# Substitutions in a minibinder against a single-stranded DNA-binding protein

The target is single-stranded DNA-binding protein from Pasteurellaceae.

Target sequence: MSNQNLEQYLLKVQIFPTSRIDERSGISEKNGKEWFIRTQEAYIDLSGQFPVQVKIPLGRDQVPYGAGHYYLGIFL

Starting binder: MSEKAERIFKKLEKIFAAMGFRPEGKPSPGKPLGGIIREVLDEIVEEFSDEKDKKKVEKAVKEFKKAKNKALAFLALQEVIDEIIAEQ

Predicted complex (target, then binder):
């Protein structure tokens, strides 16, 4: 367990029960293939300031993340 | 939205996963994926042919590579890319 200030390496992310799923899709004019982009609404807390909305990437068939608290980033 | 945008978003998803997004209380992933992240960032830069757009993305990638907090730098990179794509 590191004794370091973890805030400089990680972001705390919160997903609410009311977080929305944004889906965008269409047909490419160039080759007729479908394209698809999917994100989940989440929020970060920047050191006690008001929350900032962020977009969590989702795969086409990925079950959306449940409400709760998450970390983003690598620490040892 | 275009095929290019989807390709870029898939690359952003790959970087996001490599940065270990996880529920609070779960341990961090076992090893850093820095080499993979660097390769994918270079691929993202190459998706942009307009020199003005490419320079903006290159600057954000450079800042990501320097940053101690990679998660925060990723969100900044994502914002730059979203802005460019939205102006499409």
């Amino acid at each position: 367990m590191s004794n370091q200030n973890l805030e400089q390496y990680l972001l705390k992310v919160q997903i609410f029960p009311t977080s929305r799923i944004d889906e965008r899709s269409g047909i490419s004019e160039k080759n007729g293939k479908e394209w698809f982009i999917r994100t989940q609404e989440a929020y970060i807390d920047l050191s006690g300031q008001f929350p900032v909305q962020v977009k969590i990437p989702l795969g086409r068939d990925q079950v959306p993340y449940g409400a709760g608290h998450y970390y983003l980033g690598i620490f040892l | 939205m275009s095929e290019k945008a989807e390709r870029i978003f898939k690359k952003l998803e790959k970087i996001f996963a490599a940065m270990g997004f996880r529920p609070e209380g779960k341990p961090s992933p076992g090893k850093p994926l820095g080499g993979i992240i660097r390769e994918v960032l270079d691929e993202i830069v190459e998706e942009f042919s307009d020199e003005k757009d490419k320079k903006k993305v290159e600057k954000a990638v450079k800042e990501f590579k320097k940053a101690k907090n990679k998660a925060l730098a990723f969100l900044a990179l994502q914002e730059v890319i979203d802005e460019i794509i939205a102006e499409q």

Every structure and effect described here is computed by structure prediction, not measured.

## Design 1: Glu6Met, Ala71Gly, Leu72Tyr

Putting methionine in place of the binder's Glu6, glycine in place of Ala71 and tyrosine in place of Leu72 is expected to leave binding about as it is. Met6, in helix 1, still lies against target Trp35 and Phe36 but loses glutamate's backbone hydrogen bond. In helix 4, Gly71 only grazes target Leu11, and Tyr72 trades that partner for target Leu46. The starting binder remains the current lead.

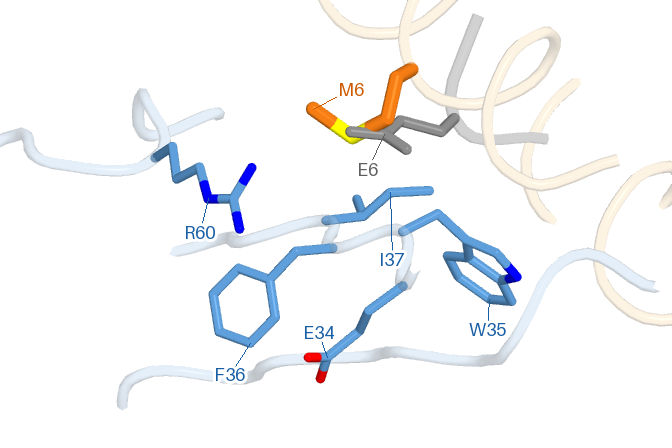
Glu6Met beside target Trp35 and Phe36, with the old side chain gray, the new one orange and target residues blue. The close-ups each come from a single predicted structure, whose polar contacts are dashed; some don't hold up in repeat predictions, and the text doesn't count them.

## Design 2: Glu6Gly, Ala18Asp, Phe21Asp

Consider glycine in place of Glu6 with aspartate in place of both Ala18 and Phe21, which is predicted to worsen binding greatly. The complex cannot be modelled reliably. In the current lead, the loop residue Phe21 nestles among target Val13, Ile56, Tyr65, Tyr70 and Leu72. Burying a charge there is probably costly, although the other substitutions may contribute.

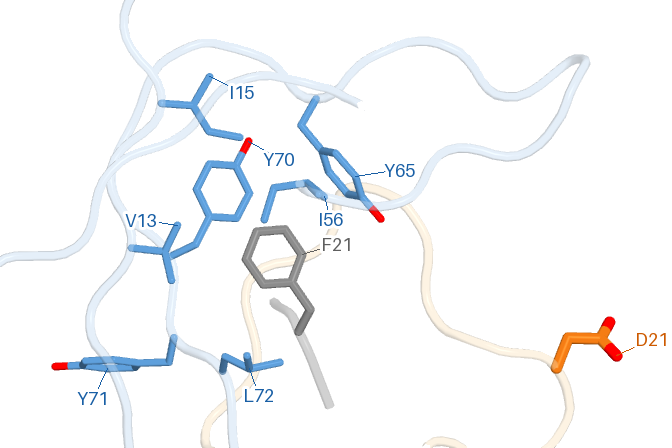
Phe21Asp, laid onto the earlier pose, among target Val13, Ile56, Tyr65, Tyr70 and Leu72.

## Design 3: Glu6Lys, Asn69Asp, Leu75Tyr

Binding-wise, the variant with lysine in place of Glu6, aspartate in place of Asn69 and tyrosine in place of Leu75 is predicted to be impaired. Its pose is uncertain, so explanations are tentative. Aspartate lacks the amide donor that Asn69 can offer the target backbone at Glu7 and Leu10. Tyrosine also brings a hydroxyl to the nonpolar patch Leu75 covers, formed by target Leu11, Ile44 and Val54.

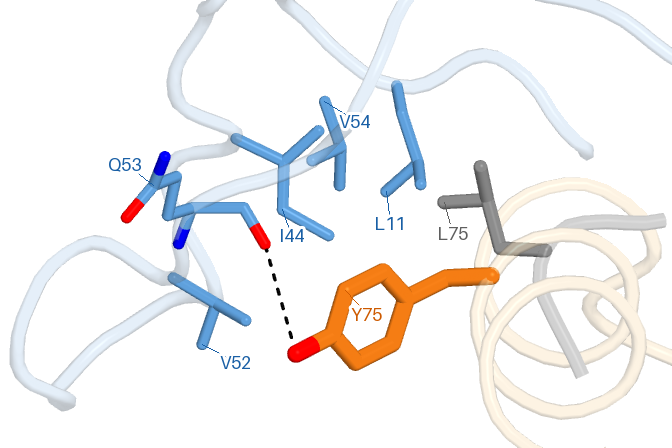
Leu75Tyr near target Leu11, Ile44 and Val54.

## Design 4: Glu6Asp, Ser28Gly, Gln78Glu

Aspartate in place of Glu6, glycine in place of Ser28 and glutamate in place of Gln78 are together expected to make little difference to binding. The shorter Asp6 keeps target Trp35 but loses Phe36. Gly28 and Glu78 give up hydrogen bonds to the backbone of target Phe75 and Lys55, respectively. These bonds seem dispensable, or new contacts elsewhere compensate. The current lead stands.

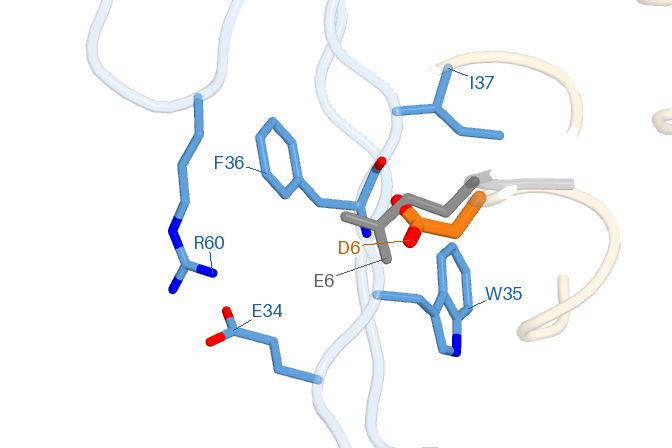
Glu6Asp beside target Trp35 and Phe36.

## Design 5: Phe16Tyr, Met19Glu

Consider tyrosine in place of Phe16 and glutamate in place of Met19, a pairing that tends to worsen predicted binding. No dependable pose emerges. Both original helix 1 residues rest on target Leu72, and Phe16 also meets target Ile56 and Pro57. Adding polarity over this greasy surface is a plausible cause, though the two effects cannot be separated.

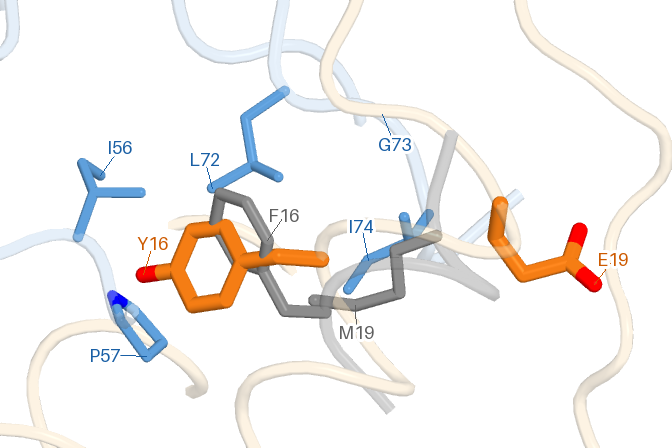
Phe16Tyr and Met19Glu near target Ile56, Pro57, Leu72 and Ile74.

## Design 6: Glu13Ile

Binding-wise, the variant with isoleucine in place of Glu13 is predicted to be improved. Glutamate, in helix 1, lies against target Pro57 and hydrogen-bonds to the backbone of Gly59, whereas isoleucine only brushes this stretch. Direct contacts therefore do not explain the gain. Helix 1 may settle differently, since binder Gly20 gains a backbone hydrogen bond with target Gly73 and binder Phe21 reaches target Ile15. This becomes the current lead.

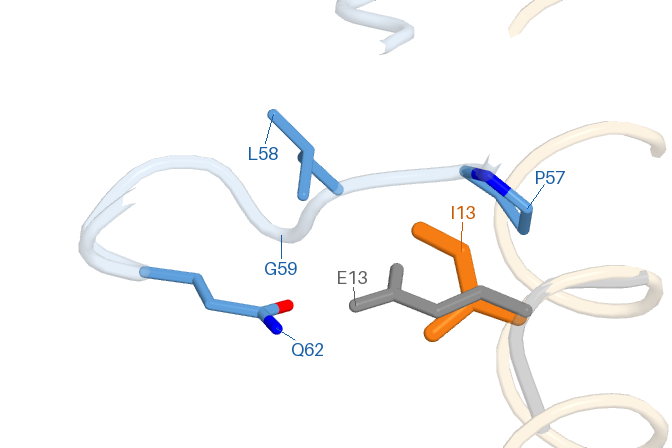
Glu13Ile beside target Pro57, Leu58 and Gly59.

## Design 7: Ala5Lys, Lys52Glu, Lys68Pro

Lysine in place of Ala5, glutamate in place of Lys52 and proline in place of Lys68 are together expected to weaken binding. Position 5 hardly meets the target, and position 52 makes no lasting contact. In the loop before helix 4, Pro68 loses lysine's hydrogen bond to target Gln8 and only skims Tyr9. Binder Met1 also leaves target Trp35. No single cause stands out, and the set is dropped.

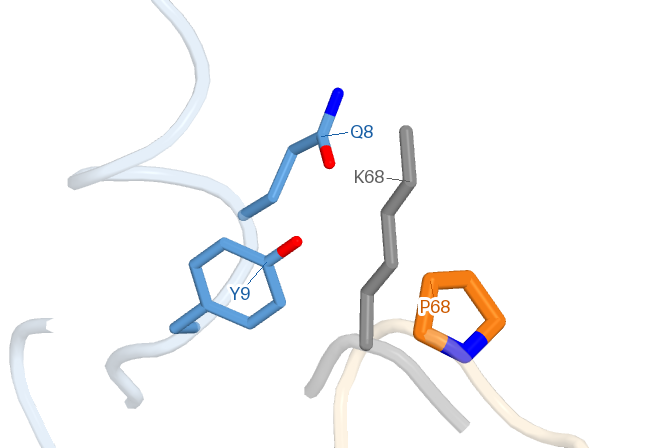
Lys68Pro beside target Gln8 and Tyr9.

## Design 8: Glu6Gln, Lys68Pro, Ala71Gly

Consider glutamine in place of Glu6, proline in place of Lys68 and glycine in place of Ala71, which together tend to improve predicted binding. Gln6 gives up a salt bridge with target Arg60 but preserves the contacts with Trp35 and Phe36, including the backbone hydrogen bond. Binder Phe9 and Ile13 now join it on target Phe36, while Gly71 contacts little.

Pro68 this time sits against target Gln8 and Tyr9, so its fit apparently depends on the accompanying substitutions. All three enter the current lead.

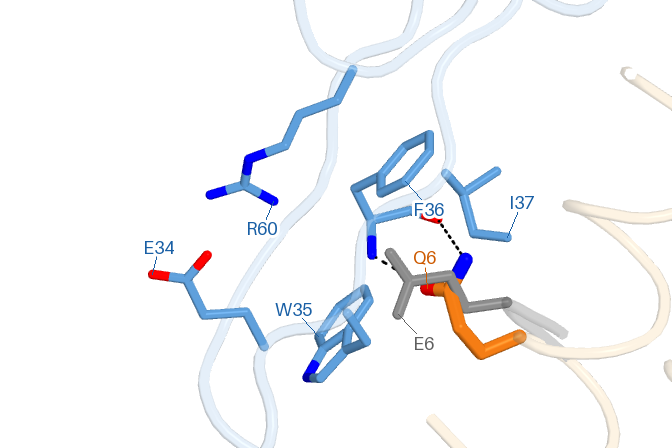
Glu6Gln near target Trp35, Phe36 and Arg60.

## Design 9: Ala86Leu

Binding-wise, the variant with leucine in place of Ala86 is predicted to be impaired. Alanine, near the end of helix 4, has no regular partner, and leucine only grazes target Arg24 and Ile37. Meanwhile binder Phe9 and Ile13 lose target Phe36. The added bulk may nudge helix 1 while offering little in return, so Ala86 stays.

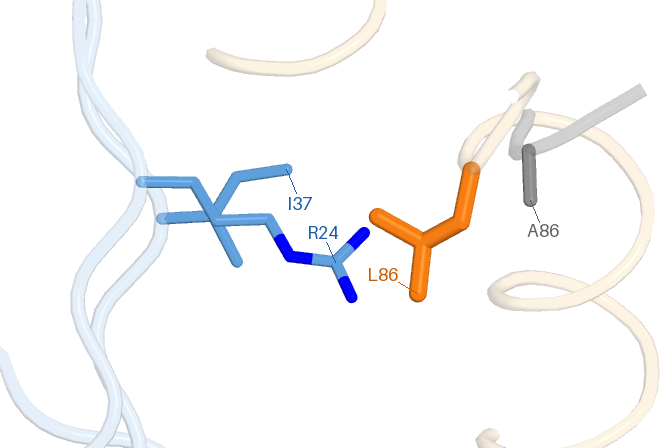
Ala86Leu near target Arg24 and Ile37, with the old binder laid onto the new pose.

## Design 10: Glu24Pro, Gln78Lys

Proline in place of Glu24 with lysine in place of Gln78 is expected to weaken binding severely, and the binder cannot be placed with confidence. Proline cannot reproduce Glu24's hydrogen bonds to target His69 and Tyr71. Lys78 would put a positive charge near target Lys55, inviting repulsion. This design alone cannot tell us which matters.

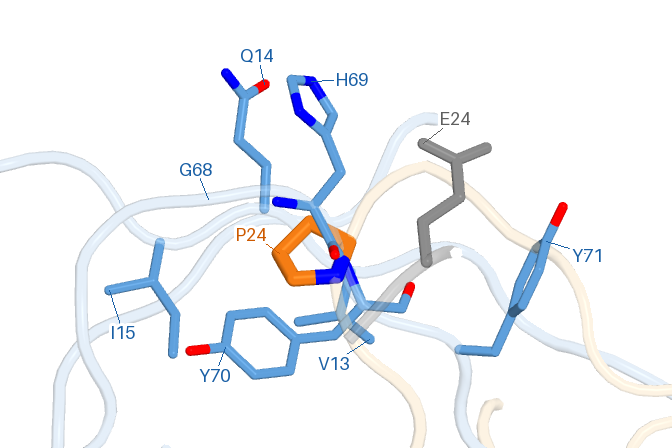
Glu24Pro, laid onto the earlier pose, beside target His69, Tyr70 and Tyr71.

## Design 11: Met19Leu, Phe21Leu, Glu24Pro

Consider leucine in place of both Met19 and Phe21, with proline in place of Glu24, which tends to improve predicted binding. Leu19 keeps target Leu72 and the backbone hydrogen bond with Gly73. Leu21 retains most of phenylalanine's partners, suggesting that this pocket needs no aromatic ring. Pro24 lies against target His69 and Tyr71 without hydrogen bonds.

Proline is thus tolerated here, which casts suspicion on Lys78 in the previous design. All three substitutions join the current lead.

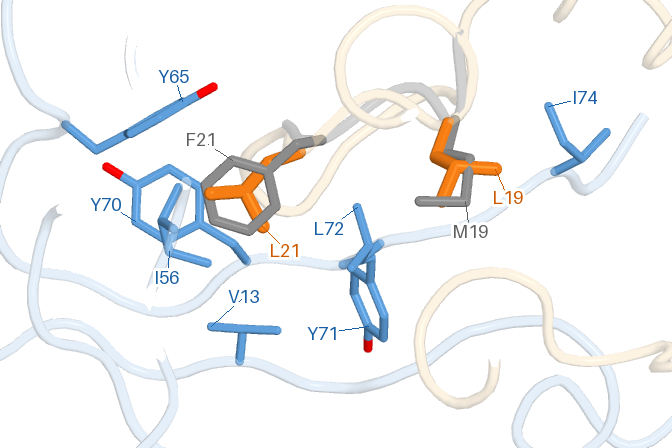
Phe21Leu and Met19Leu among target Val13, Ile56, Tyr65, Tyr70 and Leu72.

## Design 12: Gly34Leu, Leu75Phe

Binding-wise, the variant with leucine in place of Gly34 and phenylalanine in place of Leu75 is predicted to be improved. Leu34 gives helix 2 a contact with target Ile74 where glycine had none. Binder Phe75 keeps target Leu11 and Val54 and exchanges Ile44 for Leu72. Both plausibly bury more nonpolar surface, though neither is tested alone. The pair is carried into the current lead.

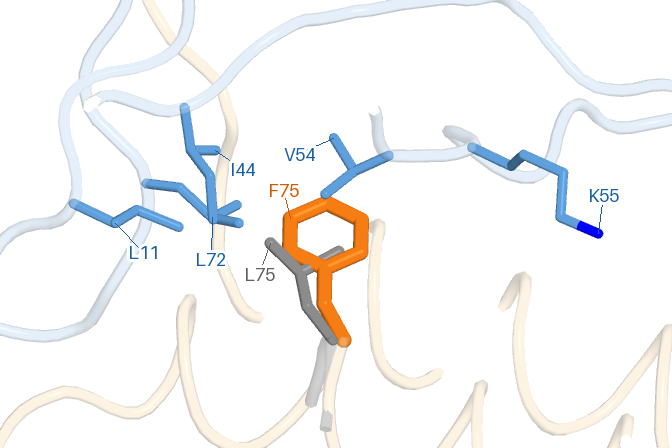
Leu75Phe among target Leu11, Ile44, Val54 and Leu72.

## Design 13: Ser28Ala

Alanine in place of the binder's Ser28 is expected to leave binding essentially as it is. This loop residue still touches target Phe75, but without a hydroxyl it loses the hydrogen bond to that residue's backbone. The bond seems to contribute little, consistent with the earlier glycine variant. Serine stays.

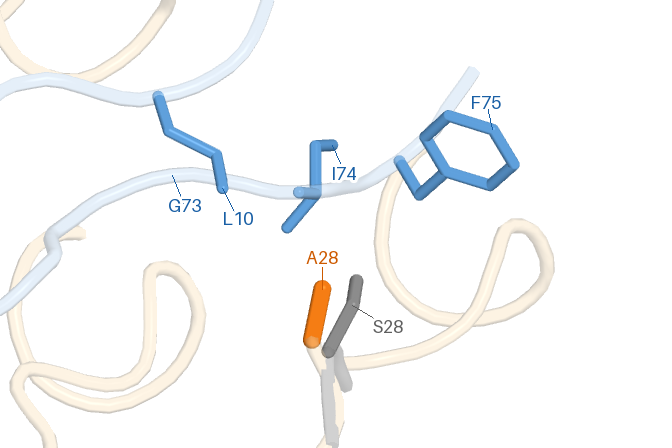
Ser28Ala near target Ile74 and Phe75.

## Design 14: Phe9Met, Leu21Trp

Consider methionine in place of Phe9 and tryptophan in place of Leu21, which is predicted to worsen binding sharply. The pose shifts. Phe9 spans target Phe36 through Thr39 and Pro57, whereas Met9 meets only target Gly59. Trp21 gains contacts, including a hydrogen bond to target Tyr65, but binder Met1 loses target Trp35 and Ile37. Either the lost ring or the added bulk could displace helix 1. More contacts at one position need not make a better design.

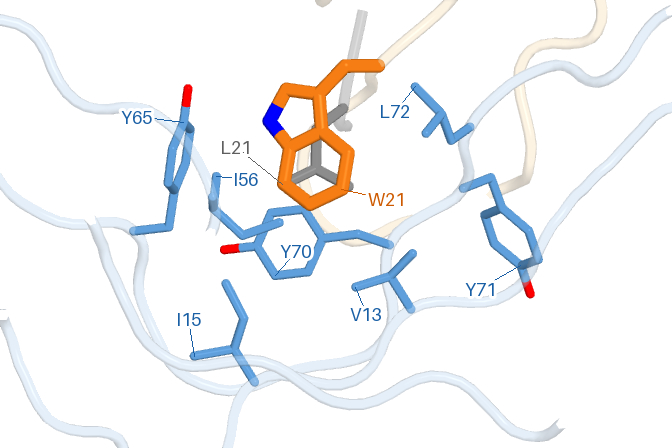
Leu21Trp among target Val13, Ile15, Ile56, Tyr65, Tyr70 and Leu72.

## Design 15: Pro24Ile, Leu34Met, Phe74His

Binding-wise, the variant with isoleucine in place of Pro24, methionine in place of Leu34 and histidine in place of Phe74 is predicted to be impaired. Ile24 restores a backbone hydrogen bond with target His69. However, Met34 loosens the contact with target Ile74, His74 in helix 4 loosens that with target Pro57, and several helix 1 residues leave target Phe36. The lost packing seems to outweigh the regained bond.

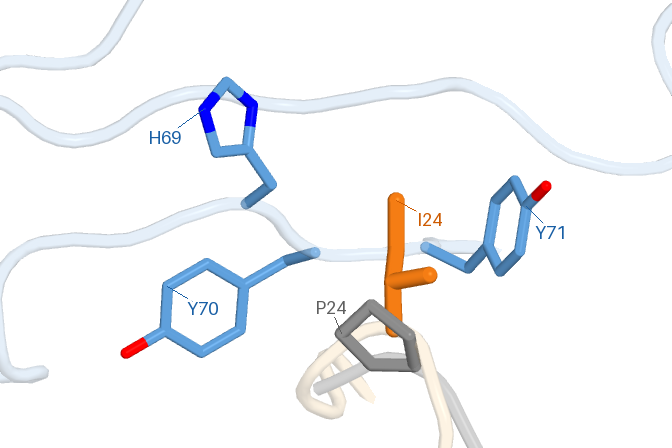
Pro24Ile along target His69, Tyr70 and Tyr71.

## Design 16: Glu3Asp, Phe16Met, Phe75Met

Aspartate in place of Glu3, with methionine in place of both Phe16 and Phe75, is expected to leave binding roughly unchanged. Asp3 keeps a hydrogen bond to target Asn31 but loses the salt bridge with Lys33. Met16 still covers target Ile56, Pro57 and Leu72, and Met75 still covers target Leu11 and Val54. A flexible nonpolar chain apparently stands in for either ring. The current lead is retained.

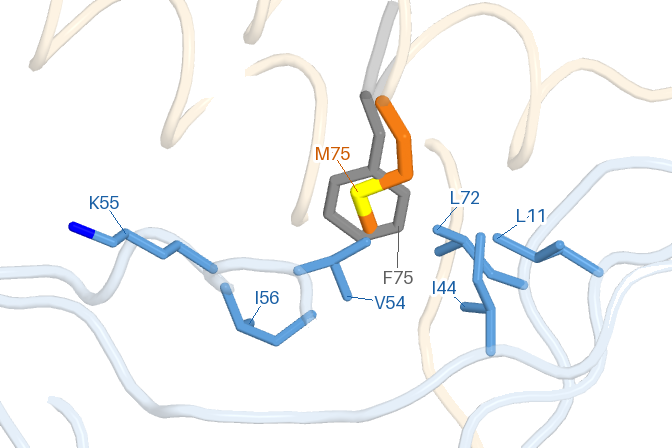
Phe75Met near target Leu11, Val54 and Leu72.

## Design 17: Phe16Glu

Consider glutamate in place of Phe16, which on its own is predicted to worsen binding drastically. No reliable pose is found. Phenylalanine lies against target Ile56, Pro57, Tyr65 and Leu72, where a carboxylate would probably shed water without finding a countercharge. Alongside the methionine and tyrosine variants, this suggests that nonpolar character matters more here than a ring.

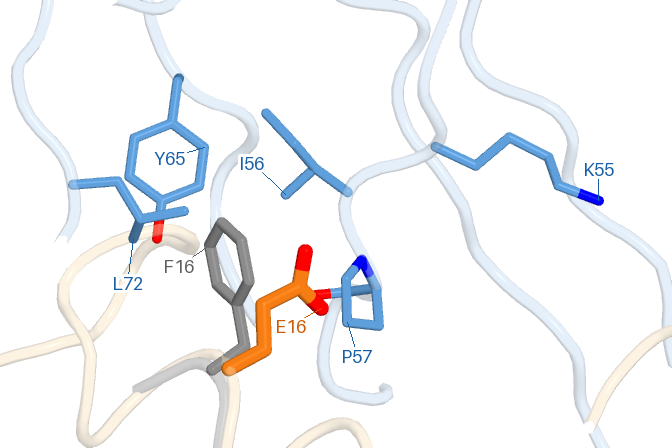
Phe16Glu, laid onto the earlier pose, near target Ile56, Pro57, Tyr65 and Leu72.

## The final design

Design 12 is the best overall, with a confidently modelled interface and predicted binding far better than the starting binder's. It carries Gln6, Ile13, Leu19, Leu21, Pro24, Leu34, Pro68, Gly71 and Phe75.

Final binder: MSEKAQRIFKKLIKIFAALGLRPPGKPSPGKPLLGIIREVLDEIVEEFSDEKDKKKVEKAVKEFKKAPNKGLAFFALQEVIDEIIAEQ

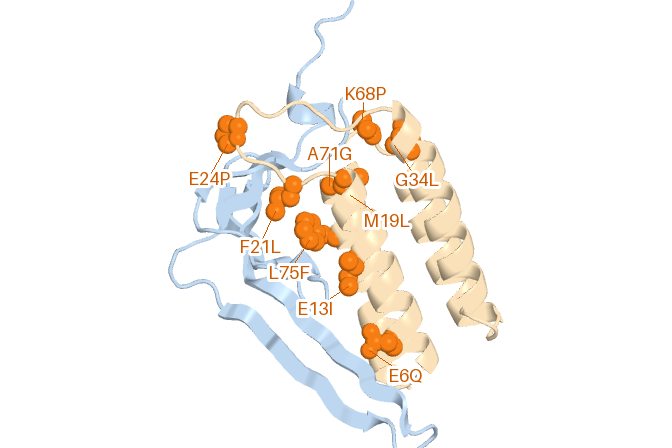
The final complex, with the target pale blue, the binder pale orange and side chains that differ from the start as orange spheres.

## What this target wants from a binder

The predictions favor nonpolar coverage of the target's strands around Leu72. That means phenylalanine or methionine at binder positions 16 and 75, leucine or methionine at 19, and leucine or phenylalanine at 21. Binder Leu34 on target Ile74 and binder Phe74 on target Pro57 extend this coverage.

They also favor holding helix 1 against the target stretch from Trp35 to Thr39 and against Pro57, using Gln6, Phe9 and Ile13. Backbone hydrogen bonds from binder positions 19, 22 and 69 to target Gly73, Tyr71 and Gln8 persist from start to finish, while side-chain bonds at 24 and 28 appear optional.

The clearest things to avoid are glutamate at binder position 16 and leucine at 86, each predicted to weaken binding on its own. Acidic residues at 19 or 21, tryptophan at 21, tyrosine at 16 or 75, and lysine at 78 are also suspect, although each appears only in combination with other substitutions.